The target was a VOC family protein from Pseudomonadota.

Target sequence: MIGYTCVGTNDLDRAVHFYSELFGLLGAQAFFKSDRGIGWGVSRDKPMFSVLKPFNGEQATAGNGTMVALSASSPEEVQALHAKAIALGGTDEGSPGPRGSGFYGAYFRDLDGNKLAAFCMVKV

Starting nanobody, numbered sequentially along the chain: QVQLQESGGGLVQAGGSLRLSCKASGIIFSISVMTWYRQAPGKERELVALIGNNGSTFTVDSVKGRFTISRDNVQNTVYLEMNNLKPEDTAVYYCNARNVQTNTRYWGQGTQVTVSS

This is the structural model for those sequences.
Amino acid sequence: MIGYTCVGTNDLDRAVHFYSELFGLLGAQAFFKSDRGIGWGVSRDKPMFSVLKPFNGEQATAGNGTMVALSASSPEEVQALHAKAIALGGTDEGSPGPRGSGFYGAYFRDLDGNKLAAFCMVKV
Amino acid sequence: QVQLQESGGGLVQAGGSLRLSCKASGIIFSISVMTWYRQAPGKERELVALIGNNGSTFTVDSVKGRFTISRDNVQNTVYLEMNNLKPEDTAVYYCNARNVQTNTRYWGQGTQVTVSS
């Protein structure tokens, strides 16, 4: 039901590098680019993730209590995404591991402080 | 018919180097994430390195700085350059392709790497 998500940035070139490297591990590609931002997805019929400069021209903020969860295909991909985000300068918010109810997940923040998860479902 | 054919394995002394290749046919290589796994006797299969179609890579800490994954999208081939090999790198190495749109996974037959001390 989600068509796309947006997070804000104060440094678009930096955010584009972070997300291009990270989403490359998922095989995602850019579907639109503009001077305001960029959007990635794995296919045009699936949800997209975008990073944008705020429309009002003010500083971007992370939004307390907001998170975008990235779907991975295995625990190993969850681990790879989390490690890559940290290597790209992101902040660790929870190491990869079981989270209950068959969820396997990891948490991190991008360089603008936006919170993300990487997760997959596991049989337990 | 999908085929992933690994090659380049063998016996090498500790500190030596090998280059593994995995040639893919019957898949859409341009929308596939390519991964090297390994499995030592009596152990679970583990991810070694992963490369996306845009060239973004991930390598596990135990081999970081020694192993490099790369891909050739013209030849439909993924590589694993292994340097400064250690006895603990001894395993069967498997190539994996994942179609990012369907999540379908394909596996090669594996190639044996043996590192003597």

All structures and binding effects were predictions, obtained by evaluating modelled interfaces rather than by experiment.

The first variant, F58→W in the nanobody's CDR2, was predicted to diminish binding. F58 had rested against target L25, A80 and A83, a nonpolar patch on helices. Tryptophan kept the first two but lost A83, suggesting that its larger ring fitted the patch less well.

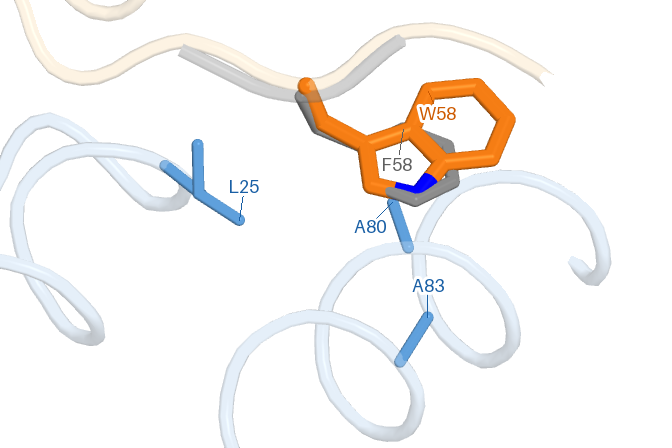
F58→W near target L25, A80 and A83, with the old side chain in gray, the new one in orange and target residues in blue. Throughout, dashed lines are the polar contacts of just the one model drawn; the text follows the consensus of the predictions, so the two can differ.

With F58→V, predicted affinity decreased. Valine likewise retained target L25 and A80 and lost A83. Although hydrophobic, it was probably too short to cover the surface that phenylalanine spanned.

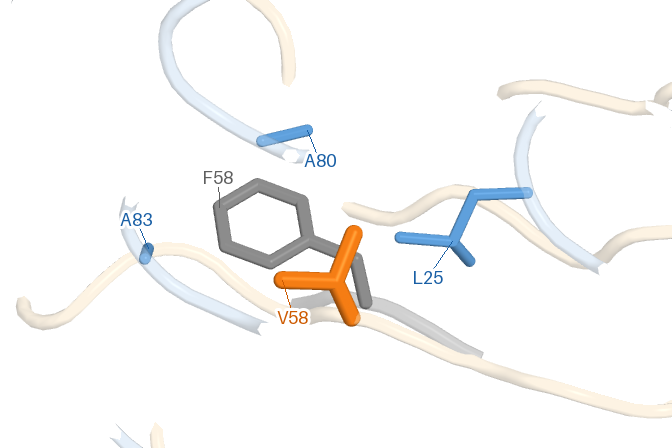
F58→V beside target L25, A80 and A83.

Pairing S56→Y with F58→L in CDR2 was predicted to be very harmful. S56 had lain against target E21 and G24, hydrogen bonding to both the side chain and backbone of E21. The variant could not be placed reliably on the target, so its contacts were unknown, and neither mutation could be blamed alone.

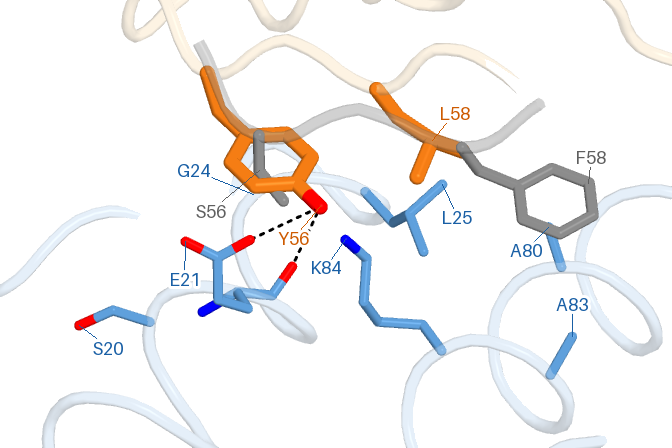
S56→Y and F58→L with target residues including E21, G24, L25, A80 and A83.

In CDR3, N103→D was predicted to destabilize the complex. N103 had only grazed target S73, and aspartate formed a hydrogen bond to it. However, nanobody R98 lost its own hydrogen bond and packing with that serine, so the new bond may have displaced a more valuable interaction.

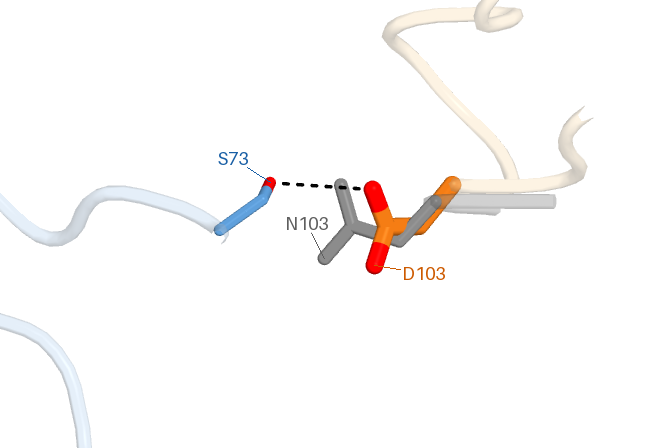
N103→D next to target S73.

Predicted affinity decreased sharply when L50→T and S56→T were combined in CDR2. L50 had packed against target L25, which the shorter threonine hardly reached. T56 touched target E21, G24 and L25 but lacked serine's hydrogen bonds. Nanobody N54 also lost its bond to the target S20 backbone, and nanobody R98 its packing against target S73. Either mutation could have driven the decline.

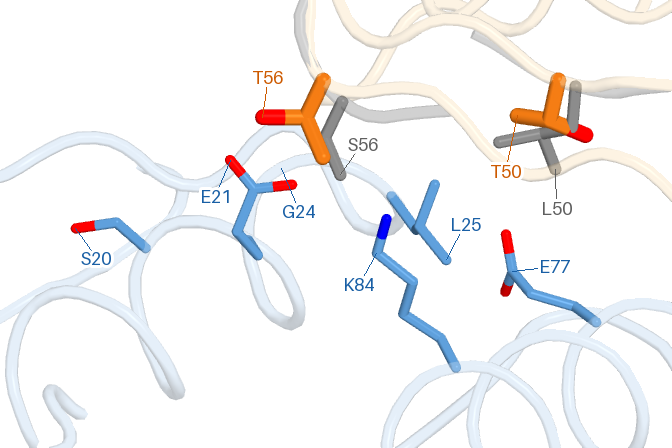
L50→T and S56→T with target residues including S20, E21, G24 and L25.

The CDR2 mutation T57→F was predicted to boost binding, and it replaced the starting sequence as the working design. Both residues hydrogen bonded to target K84 through their backbone, an interaction that can survive a change of side chain. No new contact explained the gain.

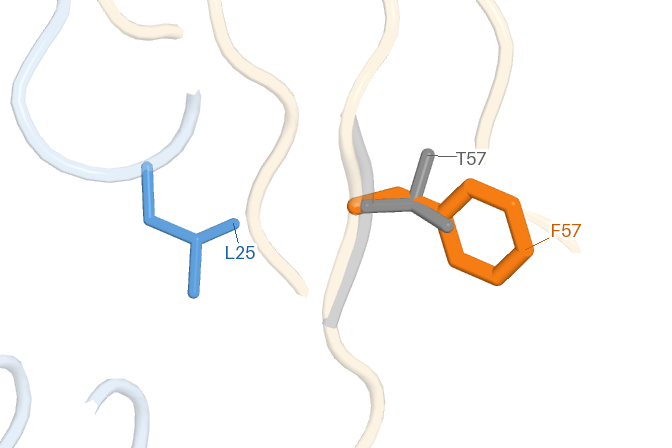
T57→F near target L25.

Adding V33→S in CDR1 and S56→D in CDR2 was predicted to destabilize the complex severely. V33 had lightly brushed target L25, L26 and G27, while S56 had bonded to target E21. No dependable binding arrangement emerged. Aspartate might have been repelled by that glutamate, but its effect was not separated from that of V33→S.

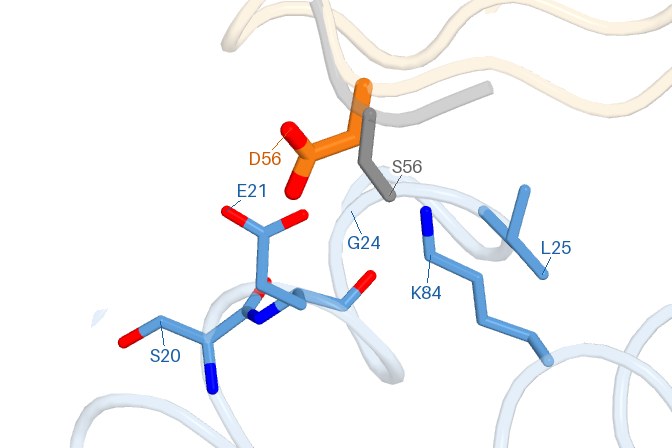
S56→D with target residues including S20, E21 and G24.

I31→N, in CDR1, was predicted to be helpful and joined T57→F in the working design. Neither isoleucine nor asparagine made consistent contact with the target, so the interface offered no direct explanation.

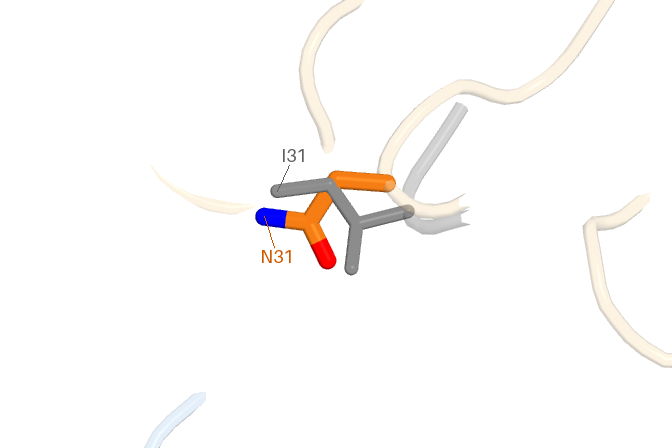
I31→N, with no target residue near enough to draw.

The CDR3 mutation V100→W was predicted to diminish binding greatly. Valine had sat against target G27. Tryptophan kept that contact and reached target Q29 and V42, while neighbouring nanobody Q101 lost its packing against target S43. The bulky ring may have disturbed the loop's fit despite touching more of the target.

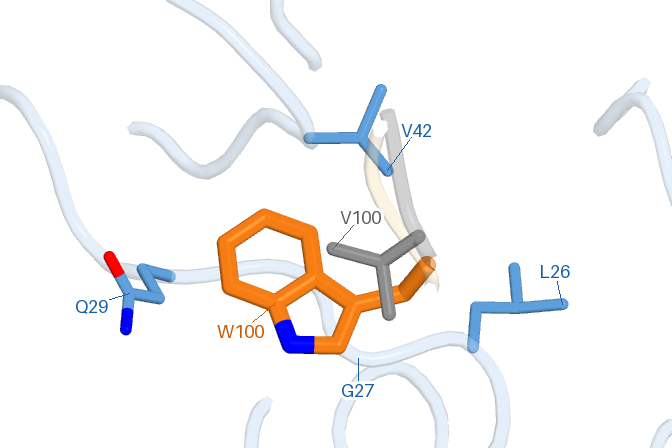
V100→W among target L26, G27, Q29 and V42.

With N54→Q in CDR2 and N103→Y in CDR3, predicted affinity increased, and both entered the working design. Position 54 exchanged faint contacts with target S20 and G24 for equally faint ones with A28 and Q29. Where N103 had skimmed target S73, tyrosine lay along S71, A72 and S73 and hydrogen bonded to the S71 backbone.

Elsewhere, nanobody R98 gained packing against target E77, and nanobody V100 against target V42. Nanobody S56 lost its bond to the target E21 backbone, and nanobody Q101 its contacts with target S43 and K46. Tyrosine, offering both a broad ring and a hydroxyl, seemed the likelier contributor, but neither mutation was tested alone.

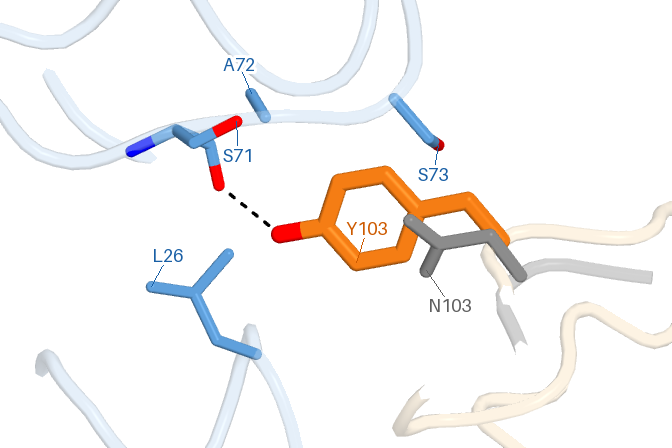
N103→Y with target L26, S71, A72 and S73.

R98→I, in CDR3, was predicted to be highly harmful. Arginine had formed a salt bridge with target E77 and hydrogen bonds to target S73 and the L26 backbone. Isoleucine, shorter and nonpolar, scarcely reached S73 and E77. Nanobody V100 and Q101 also lost their hold on target V42, and nanobody Y103 its packing against target S71. A bond gained between nanobody R105 and target S73 evidently did not compensate.

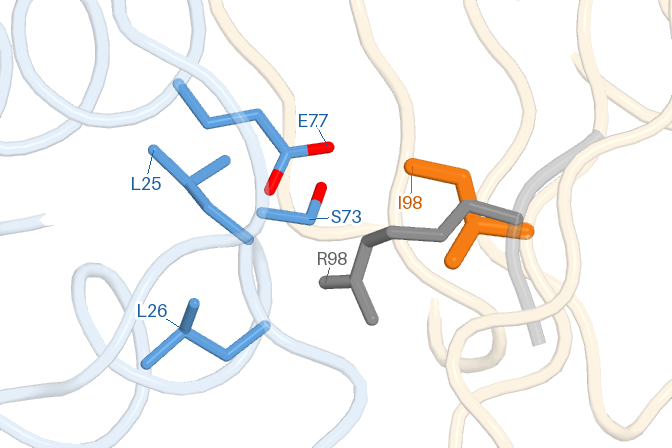
R98→I beside target L25, L26, S73 and E77.

A large decrease in predicted affinity followed G52→N in CDR2. Glycine had made only glancing contact with target G24, yet the asparagine variant had no trustworthy placement. There may have been no room for a side chain, or the loop may have needed glycine's backbone freedom.

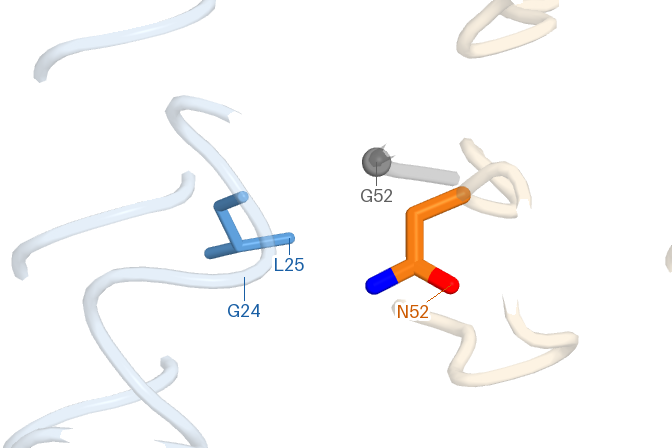
G52→N near target G24 and L25.

Together, F57→N and F58→P in CDR2 were predicted to destabilize the complex greatly. These positions had supplied the backbone bond to target K84 and the ring covering target L25, A80 and A83. The variant's binding geometry was uncertain. Proline restricts the backbone and could have disrupted both interactions, though its share was not isolated.

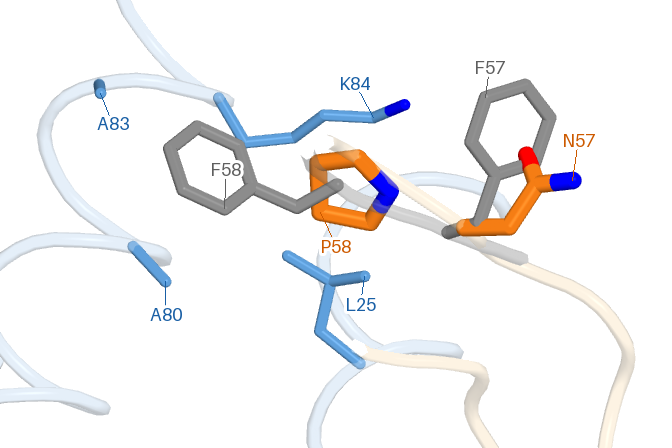
F57→N and F58→P, overlaid on the earlier design's pose, with target L25, A80, A83 and K84.

L50→F, in CDR2, was predicted to diminish binding substantially. Phenylalanine preserved leucine's contact with target L25 and added A80, but nanobody V100 and Y103 lost packing against target V42 and S71, respectively. Extra bulk here may have shifted how CDR3 met the target.

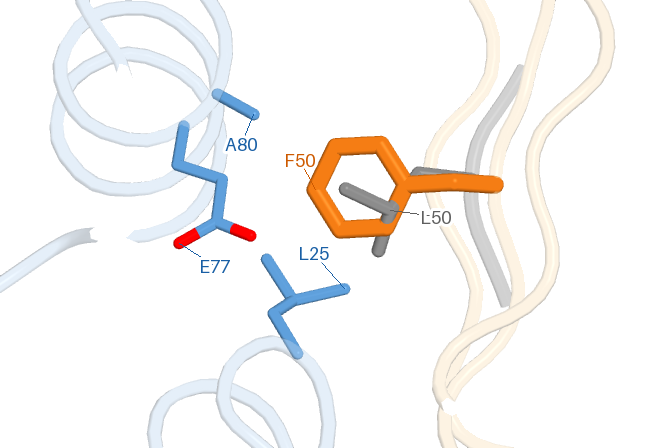
L50→F among target L25, E77 and A80.

The CDR2 mutation N53→S was predicted to be harmless but offered no clear gain, so the working design kept N53. Asparagine had brushed target G27, and serine brushed G24 and G27, consistent with a peripheral position that tolerated either small polar residue.

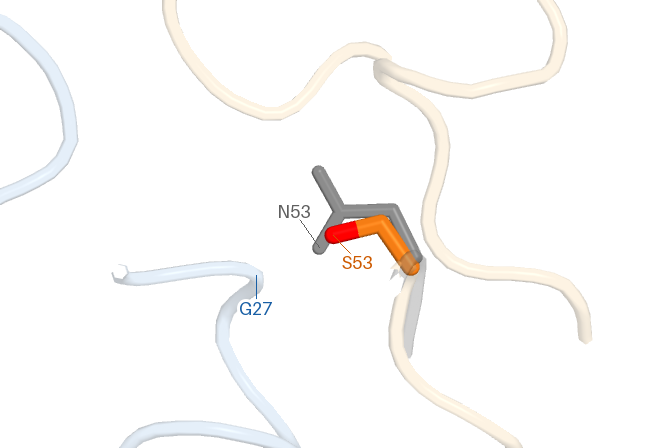
N53→S next to target G27.

Predicted affinity decreased steeply with R98→D in CDR3. No reliable complex was obtained to show new contacts. Aspartate lacked arginine's reach and its hydrogen bond donors for target L26 and S73, and its negative charge would be expected to repel target E77.

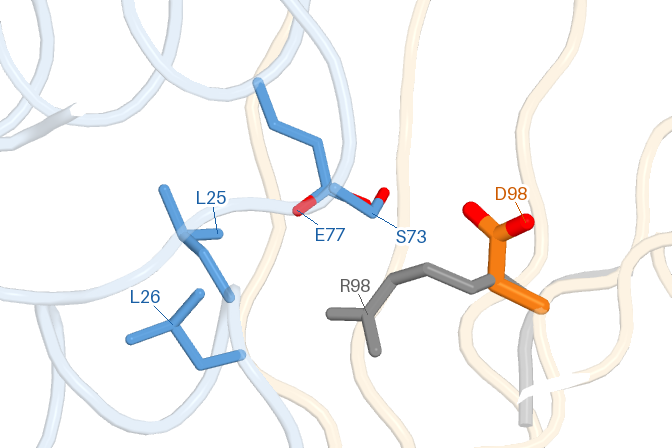
R98→D, overlaid on the earlier design's pose, with target L25, L26, S73 and E77.

Combining S56→K in CDR2 with R98→S in CDR3 was predicted to be very harmful. S56 had still packed against target G24, and R98 had linked target L26, S73 and E77. The variant could not be positioned with confidence. Losing arginine was a plausible cause, given the other substitutions there, but lysine could also have contributed.

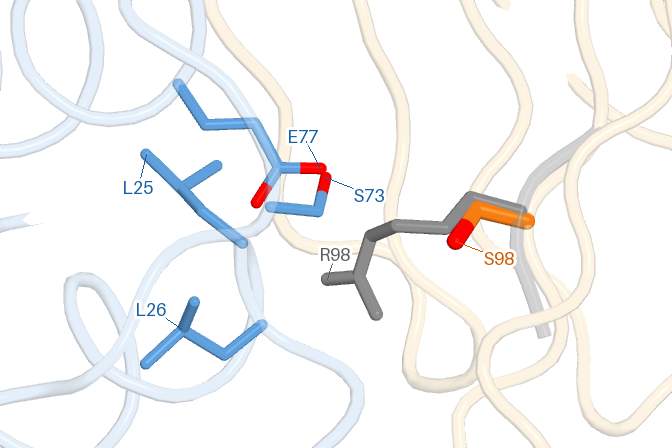
R98→S, overlaid on the earlier design's pose, with target L25, L26, S73 and E77.

F58→N, in CDR2, was predicted to destabilize the complex markedly. Of phenylalanine's target partners L25, A80 and A83, asparagine kept only A80, and nanobody V100 lost its packing against target V42. A small polar amide was probably a poor match for this nonpolar patch.

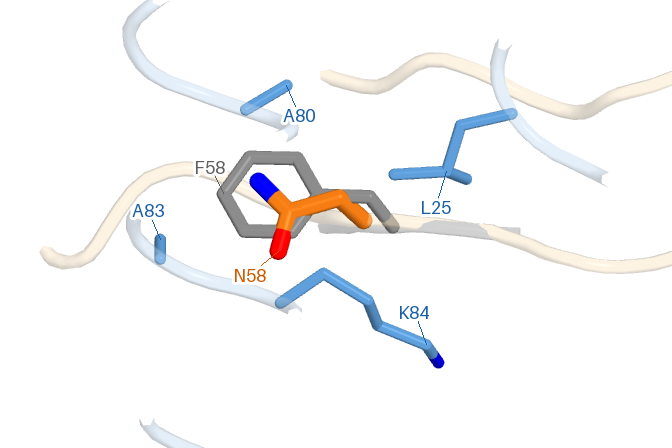
F58→N beside target L25, A80, A83 and K84.

The best design overall carried I31→N, N54→Q, T57→F and N103→Y. Its predicted affinity had increased greatly over the start, and its interface was modelled with confidence.

Final sequence: QVQLQESGGGLVQAGGSLRLSCKASGIIFSNSVMTWYRQAPGKERELVALIGNQGSFFTVDSVKGRFTISRDNVQNTVYLEMNNLKPEDTAVYYCNARNVQTYTRYWGQGTQVTVSS

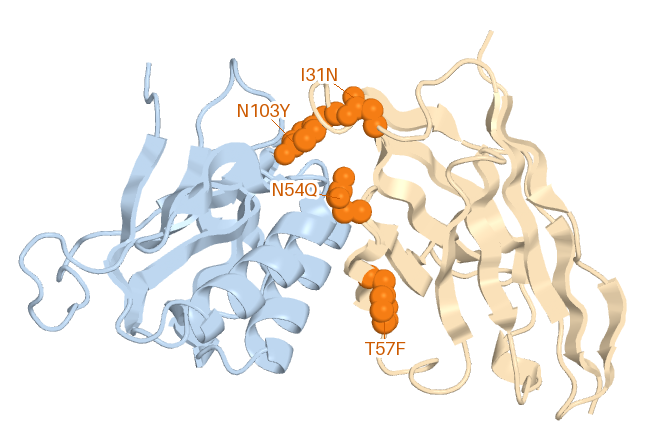
The whole final complex, with the target in pale blue, the nanobody in pale orange and side chains that differ from the start as orange spheres.

The predictions favored a binder with closely fitted hydrophobic side chains on the target's helical patch: phenylalanine at 58 over target L25, A80 and A83, and leucine at 50 against L25. They also favored a long, positive arginine at 98, pairing with target E77 and bonding to L26 and S73. Valine suited position 100, against target G27 and V42, and tyrosine at 103 covered target S71 to S73, although its benefit was seen only alongside N54→Q. Nanobody F57 and N31 were preferred for reasons the contacts did not reveal. Further support came from nanobody V33 on target L26, framework Y37 and L47 on target E76, and nanobody Q101 on the target V42 backbone.

The predictions argued against resizing F58 or making it polar, removing or reversing the charge at 98, and adding bulk at nanobody positions 50, 52 or 100, even where that created new contacts. Serine remained the safest choice at 56, though every replacement there came with a second mutation.